The target is a helix-turn-helix domain-containing protein from Listeria.

Target sequence: MTKRKIDIKLNELLYKKNMSLTKLSVLTGIEIARLSELANNKKKSIYLEHICKIAEVLEIEDIQDFFQLERDEQLNYKEKKKQNYDDK

Starting nanobody, numbered sequentially rather than by an antibody scheme: QVQLVESGGGLVQAGGSLRLSCTASGRTFSKINIAWFRQAPGKERDRVSAIDKDGEGTWYHDSVKGRFTISRDNAKNTVYLQMNSLKPEDTAVYYCAAFGDDDDYYYGDKYYWGQGTQVTVSS

This is the structural model for those sequences.
């Protein structure tokens, strides 16, 4: 049975939309600490209403823009280490 | 560090108006965002409104939309909360809080609080 995890793509969305975390906090009414925890994947739970508020502000239509369901840890680590590090 | 002083609270009749002021000391005011919170006795502190550092982004809790207006005057280092059509349920201690783009680097996800000002709306 292949283990799975969810990756939250908030920082990527902010970059694409040229929006700061602080500005998002103002516009959504979500506390900055909560957004920081979400952006850094520090919590295992989220409020669905927060996703809705963020989507309204960022004009996101597809839930897949927030989340990526990943297979096991090794695939994630392999892609992170080899493909993206050298391009920067 | 930023220091915040609230003023403008008081006792007012229902339907009346008050303007709260939040004055910051120091030169960092143009780099910070301000939120107003309120806390009624026995209740949690709730965010009422917020304004970003450039004054373009604002937010209001649904319970105050259309009645409250947030604004800032960077020349005076002051954020205002104009409160109109006040109701008894608006009675609370109102706090201003600073957050965000401060040169003090540790504090990106924390609030710096003022001491609060009491607003009492009589029915």

Every verdict on binding comes from assessing a predicted interface, so structures and outcomes alike are computed, not measured.

Is predicted binding worse or better with serine in place of the binder's Thr58 and phenylalanine in place of its Tyr111? Thr58, in CDR2, grazes the target's Val26 and Leu27, while Tyr111, in CDR3, grazes the target's Glu31 and Ile32.

Result: Worse, and the starting design remains the incumbent. The variant cannot be placed reliably on the target. Losing the tyrosine hydroxyl near a glutamate may matter, but either mutation could be responsible.

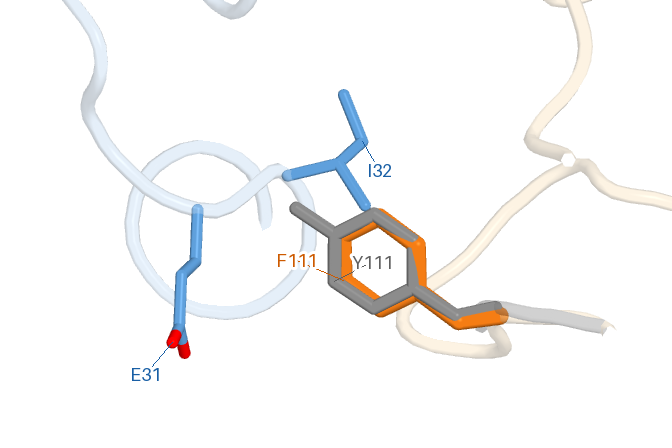
Phenylalanine (new, orange) in place of Tyr111 (old, gray) is overlaid on the earlier pose beside target Glu31 and Ile32 (blue). Dashes in these pictures mark polar contacts in a single prediction; the text counts only contacts that most of the models share.

Does valine in place of Asn33, with leucine in place of Tyr111, strengthen the binder's modelled hold? Asn33, in CDR1, rests against target Thr22, and Tyr111 skims target Glu31 and Ile32.

Result: No, predicted binding gets far weaker, and no dependable arrangement emerges. Both mutations replace hydrogen-bonding side chains with hydrocarbon, which may suit the nearby threonine and glutamate poorly.

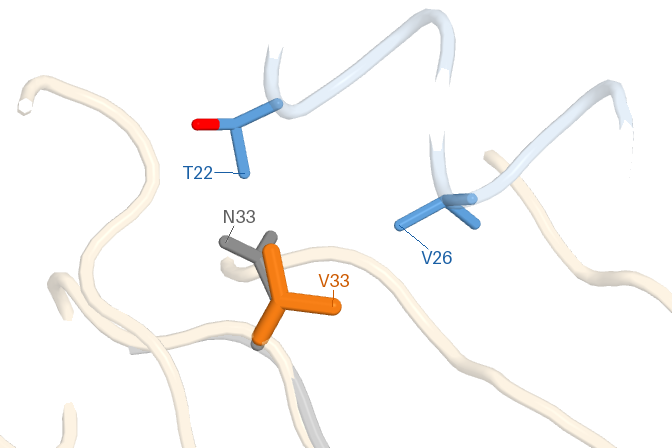
Valine in place of Asn33 is overlaid on the earlier pose beside target Thr22 and Val26.

Frankly, is lysine in place of Asp52, with tyrosine in place of Glu56, bad news for predicted binding? In CDR2, Asp52 forms a salt bridge with target Lys23 and leans on target Val26, while Glu56 just reaches that lysine.

Result: Yes, predicted binding suffers badly, and the binder's position becomes uncertain. Removing two negative charges and adding a positive one beside target Lys23 probably turns attraction into repulsion.

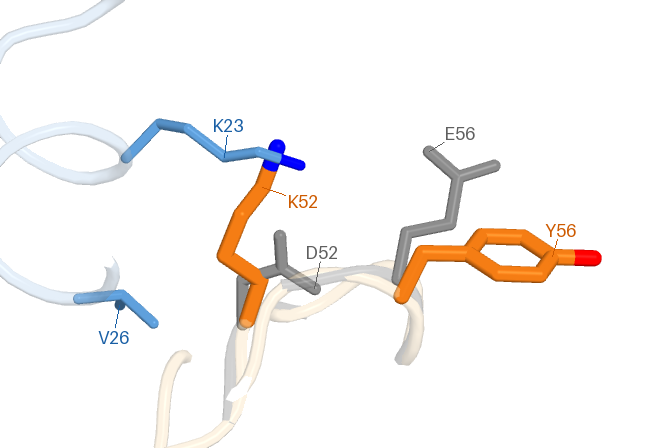
Lysine in place of Asp52 and tyrosine in place of Glu56 are overlaid on the earlier pose near target Lys23 and Val26.

Would one anticipate weaker predicted binding than the incumbent's with phenylalanine in place of Ile51 and tyrosine in place of Asp109? Ile51, in CDR2, brushes target Val26. Asp109, in CDR3, sits against target Ile32 and Ala33.

Result: No, comparable binding is predicted, and the incumbent stays. Phe51 still only brushes Val26, and Tyr109 lies against target Ser36 instead. The binder's Arg47 gains a hydrogen bond to the Val26 backbone while Asp52 loses its salt bridge, so gains and losses may cancel.

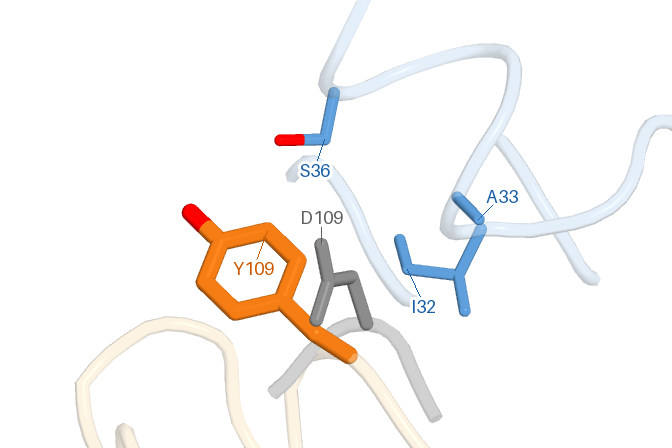
Tyrosine in place of Asp109 appears with target Ile32, Ala33 and Ser36.

Is the binder a weaker or stronger predicted partner with tryptophan in place of Ala50, leucine in place of Asp101 and isoleucine in place of Gly108? Ala50, in CDR2, lightly meets target Val26. In CDR3, Asp101 grazes target Thr22 and Gly108 has no consistent partner.

Result: Much weaker, the prediction suggests, with no trustworthy placement. Large side chains at two formerly tiny positions may crowd the interface, though the lost aspartate could also matter.

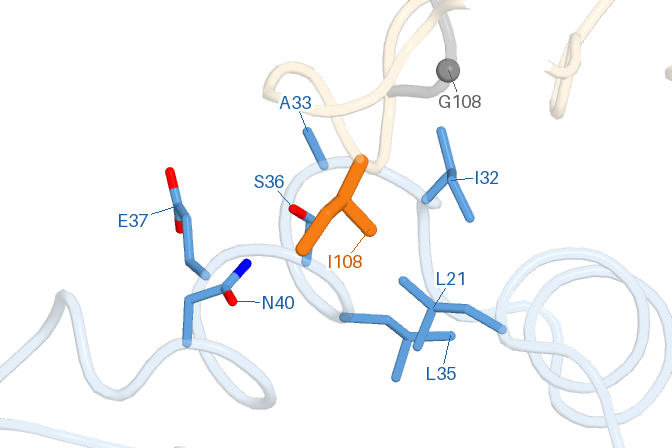
Isoleucine in place of Gly108 is overlaid on the earlier pose near target residues including Leu21, Ile32, Ala33 and Ser36.

Is modelled binding worse or better with methionine in place of Ile51 and proline in place of Phe99? Ile51 has only glancing contact with target Val26, whereas Phe99, in CDR3, presses against target Thr22, Val26 and Ile32.

Result: Far worse, and the predicted complex is too uncertain to read contacts from. Proline is the likelier cause, since it removes a broad aromatic surface and restricts the backbone where CDR3 begins.

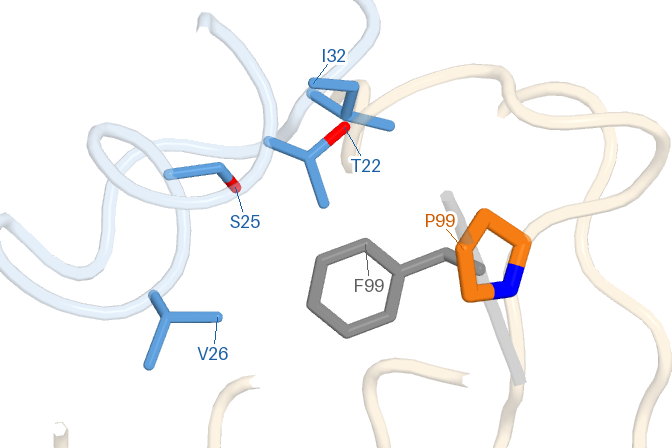
Proline in place of Phe99 is overlaid on the earlier pose beside target Thr22, Ser25, Val26 and Ile32.

Does tyrosine in place of Asp52, with alanine in place of Gly57, strengthen the predicted grip? Asp52 pairs with target Lys23 and touches target Val26. Gly57, also in CDR2, skims target Val26 and Leu27.

Result: Yes, predicted binding strengthens, and this variant becomes the incumbent. Tyr52 hydrogen-bonds to target Ser20 and lies across Thr22, Lys23 and Val26, while Ala57 nestles against target Lys23 and Leu27. This wider coverage seems to outweigh losing both the Asp52 salt bridge and the contact between binder Trp59 and target Thr28.

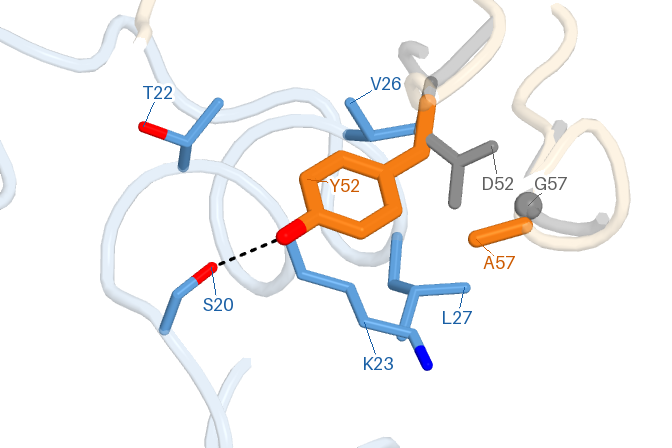
Tyrosine in place of Asp52 and alanine in place of Gly57 appear with target Ser20, Thr22, Lys23, Val26 and Leu27.

Is valine in place of Ile51, with lysine in place of Tyr111, bad news for modelled binding? Ile51 still brushes target Val26. In the new incumbent, Tyr111 rests on target Glu31 and hydrogen-bonds to it.

Result: No, the prediction is neutral, and neither mutation is kept. Val51 remains marginal, and Lys111 forms a salt bridge with Glu31. One polar interaction apparently stands in for another.

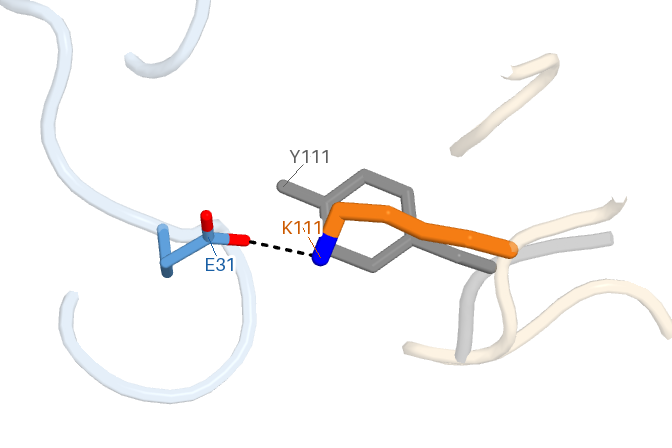
Lysine in place of Tyr111 appears with target Glu31.

Would one expect the binder to bind less well with valine in place of Ala50, leucine in place of Tyr52 and arginine in place of Asp54? Within CDR2, Ala50 grazes target Val26, Tyr52 bonds to target Ser20 and covers the adjoining helix, and Asp54 forms a salt bridge with target Lys23.

Result: Yes, predicted binding is far weaker, and no reliable docked position emerges. Arginine probably repels Lys23, and leucine cannot supply tyrosine's hydrogen bond, but the three effects cannot be separated.

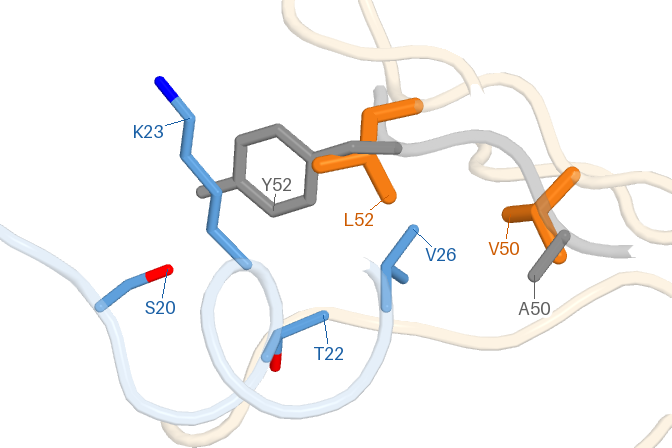
Leucine in place of Tyr52 and valine in place of Ala50 appear with target Ser20, Thr22, Lys23 and Val26.

Does valine in place of Phe99, with leucine in place of Asp101, make a weaker or stronger predicted partner? Phe99 now sits against target Thr22 and Val26, and Asp101 just reaches Thr22.

Result: Far weaker, by prediction. Neither new side chain keeps a consistent contact with the target. Binder Trp59 leaves target Val26 to rest on Thr28 and hydrogen-bond to its backbone. Valine is probably too short to span the gap that the phenyl ring fills.

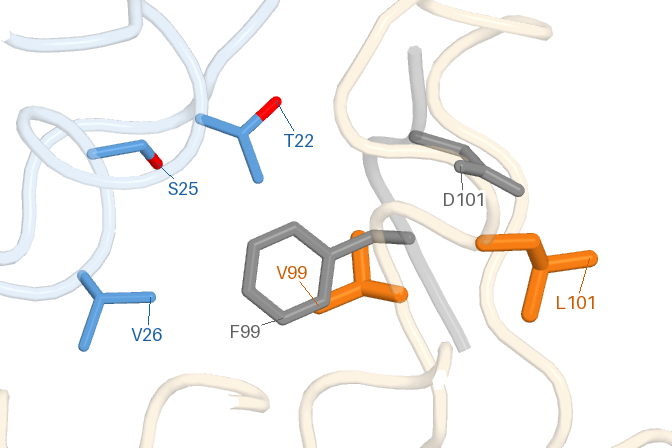
Valine in place of Phe99 and leucine in place of Asp101 appear with target Thr22, Ser25 and Val26.

Is computed binding worse or better with phenylalanine in place of Tyr52 and isoleucine in place of Asp109? Tyr52 bonds to target Ser20 and covers Thr22, Lys23 and Val26. Asp109 leans on target Ala33.

Result: Worse. Phe52 meets target Lys23, Val26 and Leu27 but loses Ser20 and Thr22, and binder Ala57 parts from Lys23. Ile109 now touches target Thr22 and Ile32. The tyrosine hydroxyl may anchor the ring, although the second mutation could share the blame.

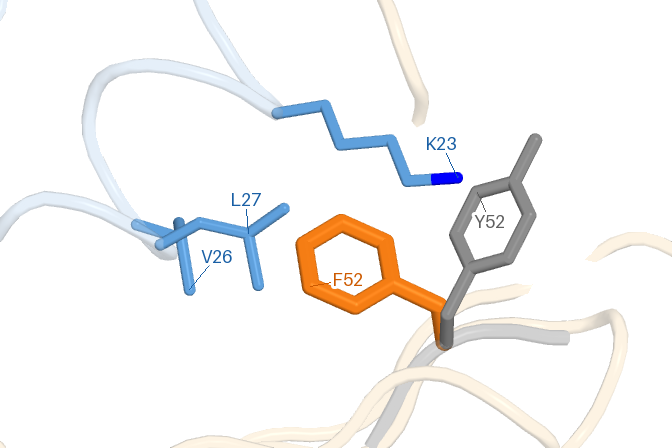
Phenylalanine in place of Tyr52 appears with target Lys23, Val26 and Leu27, the old binder overlaid on the new pose.

Does isoleucine in place of Ala50, with glutamate in place of Tyr52, tighten the modelled hold? Ala50 lies at the edge of target Val26, and Tyr52 spans target Ser20, Thr22, Lys23 and Val26.

Result: No, predicted binding gets much weaker, leaving the binder's placement in doubt. Glutamate might pair with Lys23, but it lacks a ring's flat surface, and branched isoleucine may be too bulky beside Val26.

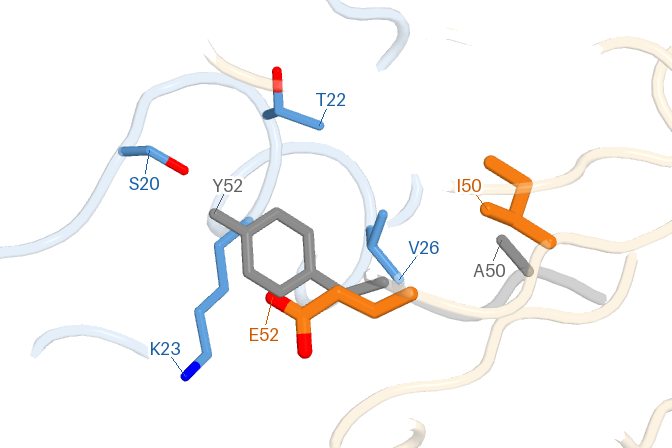
Glutamate in place of Tyr52 and isoleucine in place of Ala50 appear with target Ser20, Thr22, Lys23 and Val26.

Plainly put, is it bad news for predicted binding to have alanine in place of Asn33, serine in place of Gly100 and alanine in place of Gly108? All three make only faint contact in the incumbent: Asn33 with target Thr22, Gly108 with target Ile32, and Gly100, in CDR3, with both.

Result: No, good news: predicted binding rises, and all three mutations carry forward. The Ser100 backbone hydrogen-bonds to Thr22, Ala108 settles against Ile32, and Ala33 skims target Thr22 and Val26. Binder Ala50 closes on Val26, and framework Arg47 gains hydrogen bonds to the backbones of target Ser25 and Val26. Together, these small residues may let the surfaces fit more closely.

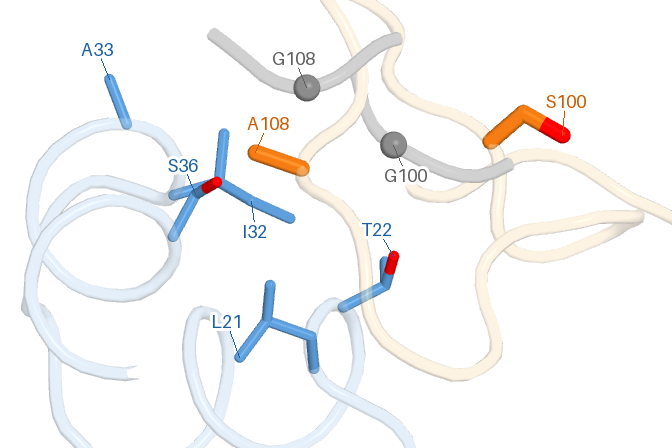
Alanine in place of Gly108 and serine in place of Gly100 appear with target Leu21, Thr22, Ile32, Ala33 and Ser36.

Would one anticipate poorer modelled binding than this incumbent's with leucine in place of Tyr52 and phenylalanine in place of Tyr105? Tyr52 retains its bond to target Ser20 and its helix contacts. Tyr105, in CDR3, has no lasting contact with the target.

Result: Yes, predicted binding is weaker. Leu52 reaches only target Lys23 and Val26. Binder Glu56 takes over the Lys23 salt bridge from Asp54, and Ala57 loses target Lys23 and Leu27. Since Phe105 also stays unengaged, position 52 is the likelier cause.

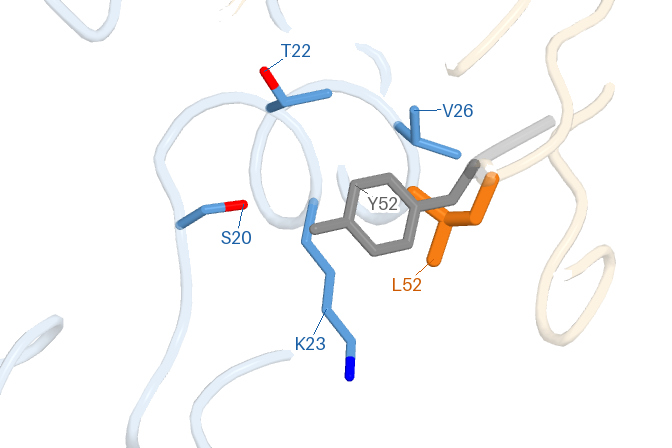
Leucine in place of Tyr52 appears with target Ser20, Thr22, Lys23 and Val26.

Is the modelled partnership weaker or stronger with valine in place of Tyr52, asparagine in place of Ser100 and asparagine in place of Tyr105? Tyr52 engages target Ser20 and the helix beside it, the Ser100 backbone bonds to target Thr22, and Tyr105 has no regular partner.

Result: Weaker, it appears from the prediction. Val52 keeps only target Lys23 and Val26, neither asparagine engages steadily, and binder Asp54 and Ala57 lose their interactions with Lys23. The missing hydrogen bonds and smaller contact surface probably both contribute.

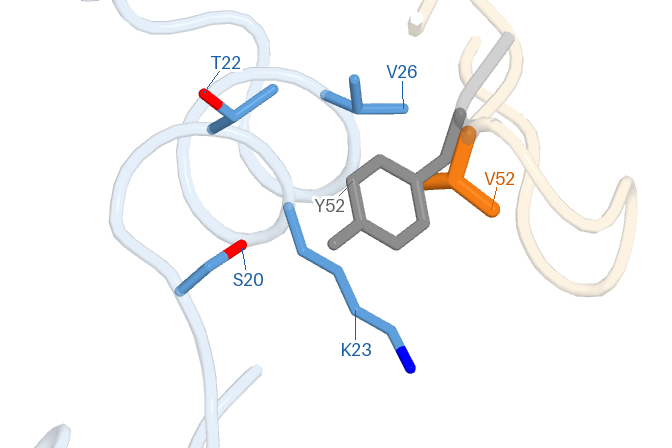
Valine in place of Tyr52 appears with target Ser20, Thr22, Lys23 and Val26.

Is predicted binding worse or better with glycine in place of Ala50 and glycine in place of Lys110? Ala50 now presses on target Val26, while Lys110, in CDR3, makes no persistent contact.

Result: Better, and this variant becomes the incumbent. Gly50 only brushes Val26, and Gly110 grazes target Ile32. Binder Trp59 gains a hydrogen bond to the backbone of target Thr28, and Tyr111 settles onto target Glu31. In exchange, binder Arg47 loses its bond to Val26, Trp59 eases off Val26, and Asp101 eases off target Thr22. Glycine may give the loops room to adjust, but the contacts alone do not explain the gain.

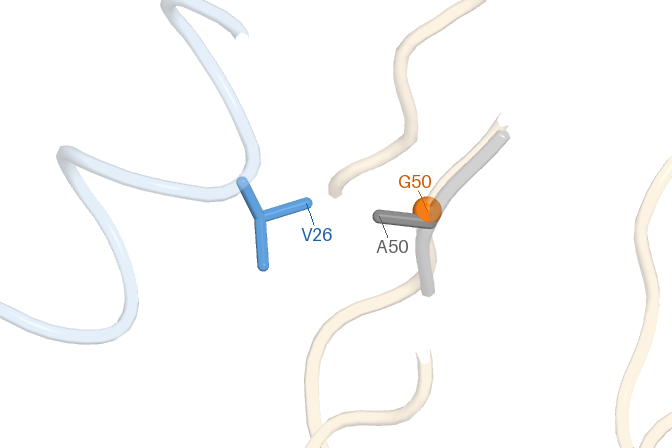
Glycine in place of Ala50 appears with target Val26.

This incumbent is the best design overall, predicted to bind far better than the start and with a confidently modelled interface. It carries the new residues Ala33, Gly50, Tyr52, Ala57, Ser100, Ala108 and Gly110.

Final sequence: QVQLVESGGGLVQAGGSLRLSCTASGRTFSKIAIAWFRQAPGKERDRVSGIYKDGEATWYHDSVKGRFTISRDNAKNTVYLQMNSLKPEDTAVYYCAAFSDDDDYYYADGYYWGQGTQVTVSS

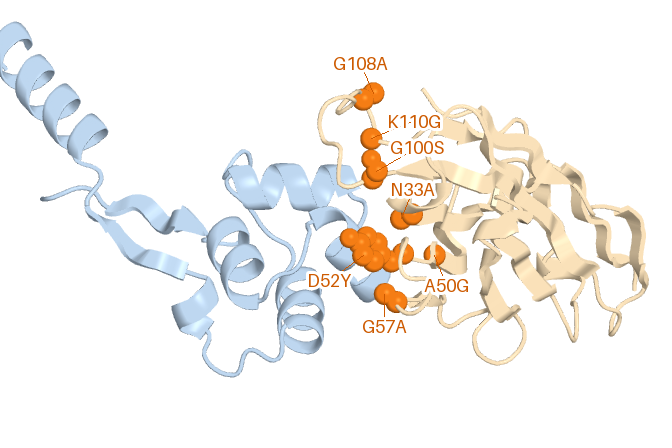
The whole final complex shows the target in pale blue, the binder in pale orange and the side chains that differ from the start as orange spheres.

What, then, does this target want from a binder? The predictions favor aromatic cover for the target helix bearing Thr22, Lys23 and Val26. Binder Phe99 supplies one ring and Tyr52 another, the latter also hydrogen-bonding to target Ser20. Farther along, binder Trp59 lies over target Thr28 and Gly29.

Around these rings, the predictions favor matched polar groups. Binder Asp54 pairs with target Lys23, Asp101 hydrogen-bonds to target Ser20 and Thr22, and the Ser100 backbone also bonds to Thr22. Target Glu31 is met by framework Phe37 and Arg47 and by a hydrogen-bond donor at binder position 111, where tyrosine and lysine fare similarly. Small residues are favored at binder positions 50, 57 and 108.

Because every variant combines mutations, these preferences remain inferences. With that caution, the predictions argue against positive charge facing target Lys23, bulk at binder position 50 or 108, purely hydrophobic side chains at 101 or 111, and giving up Tyr52 or Phe99.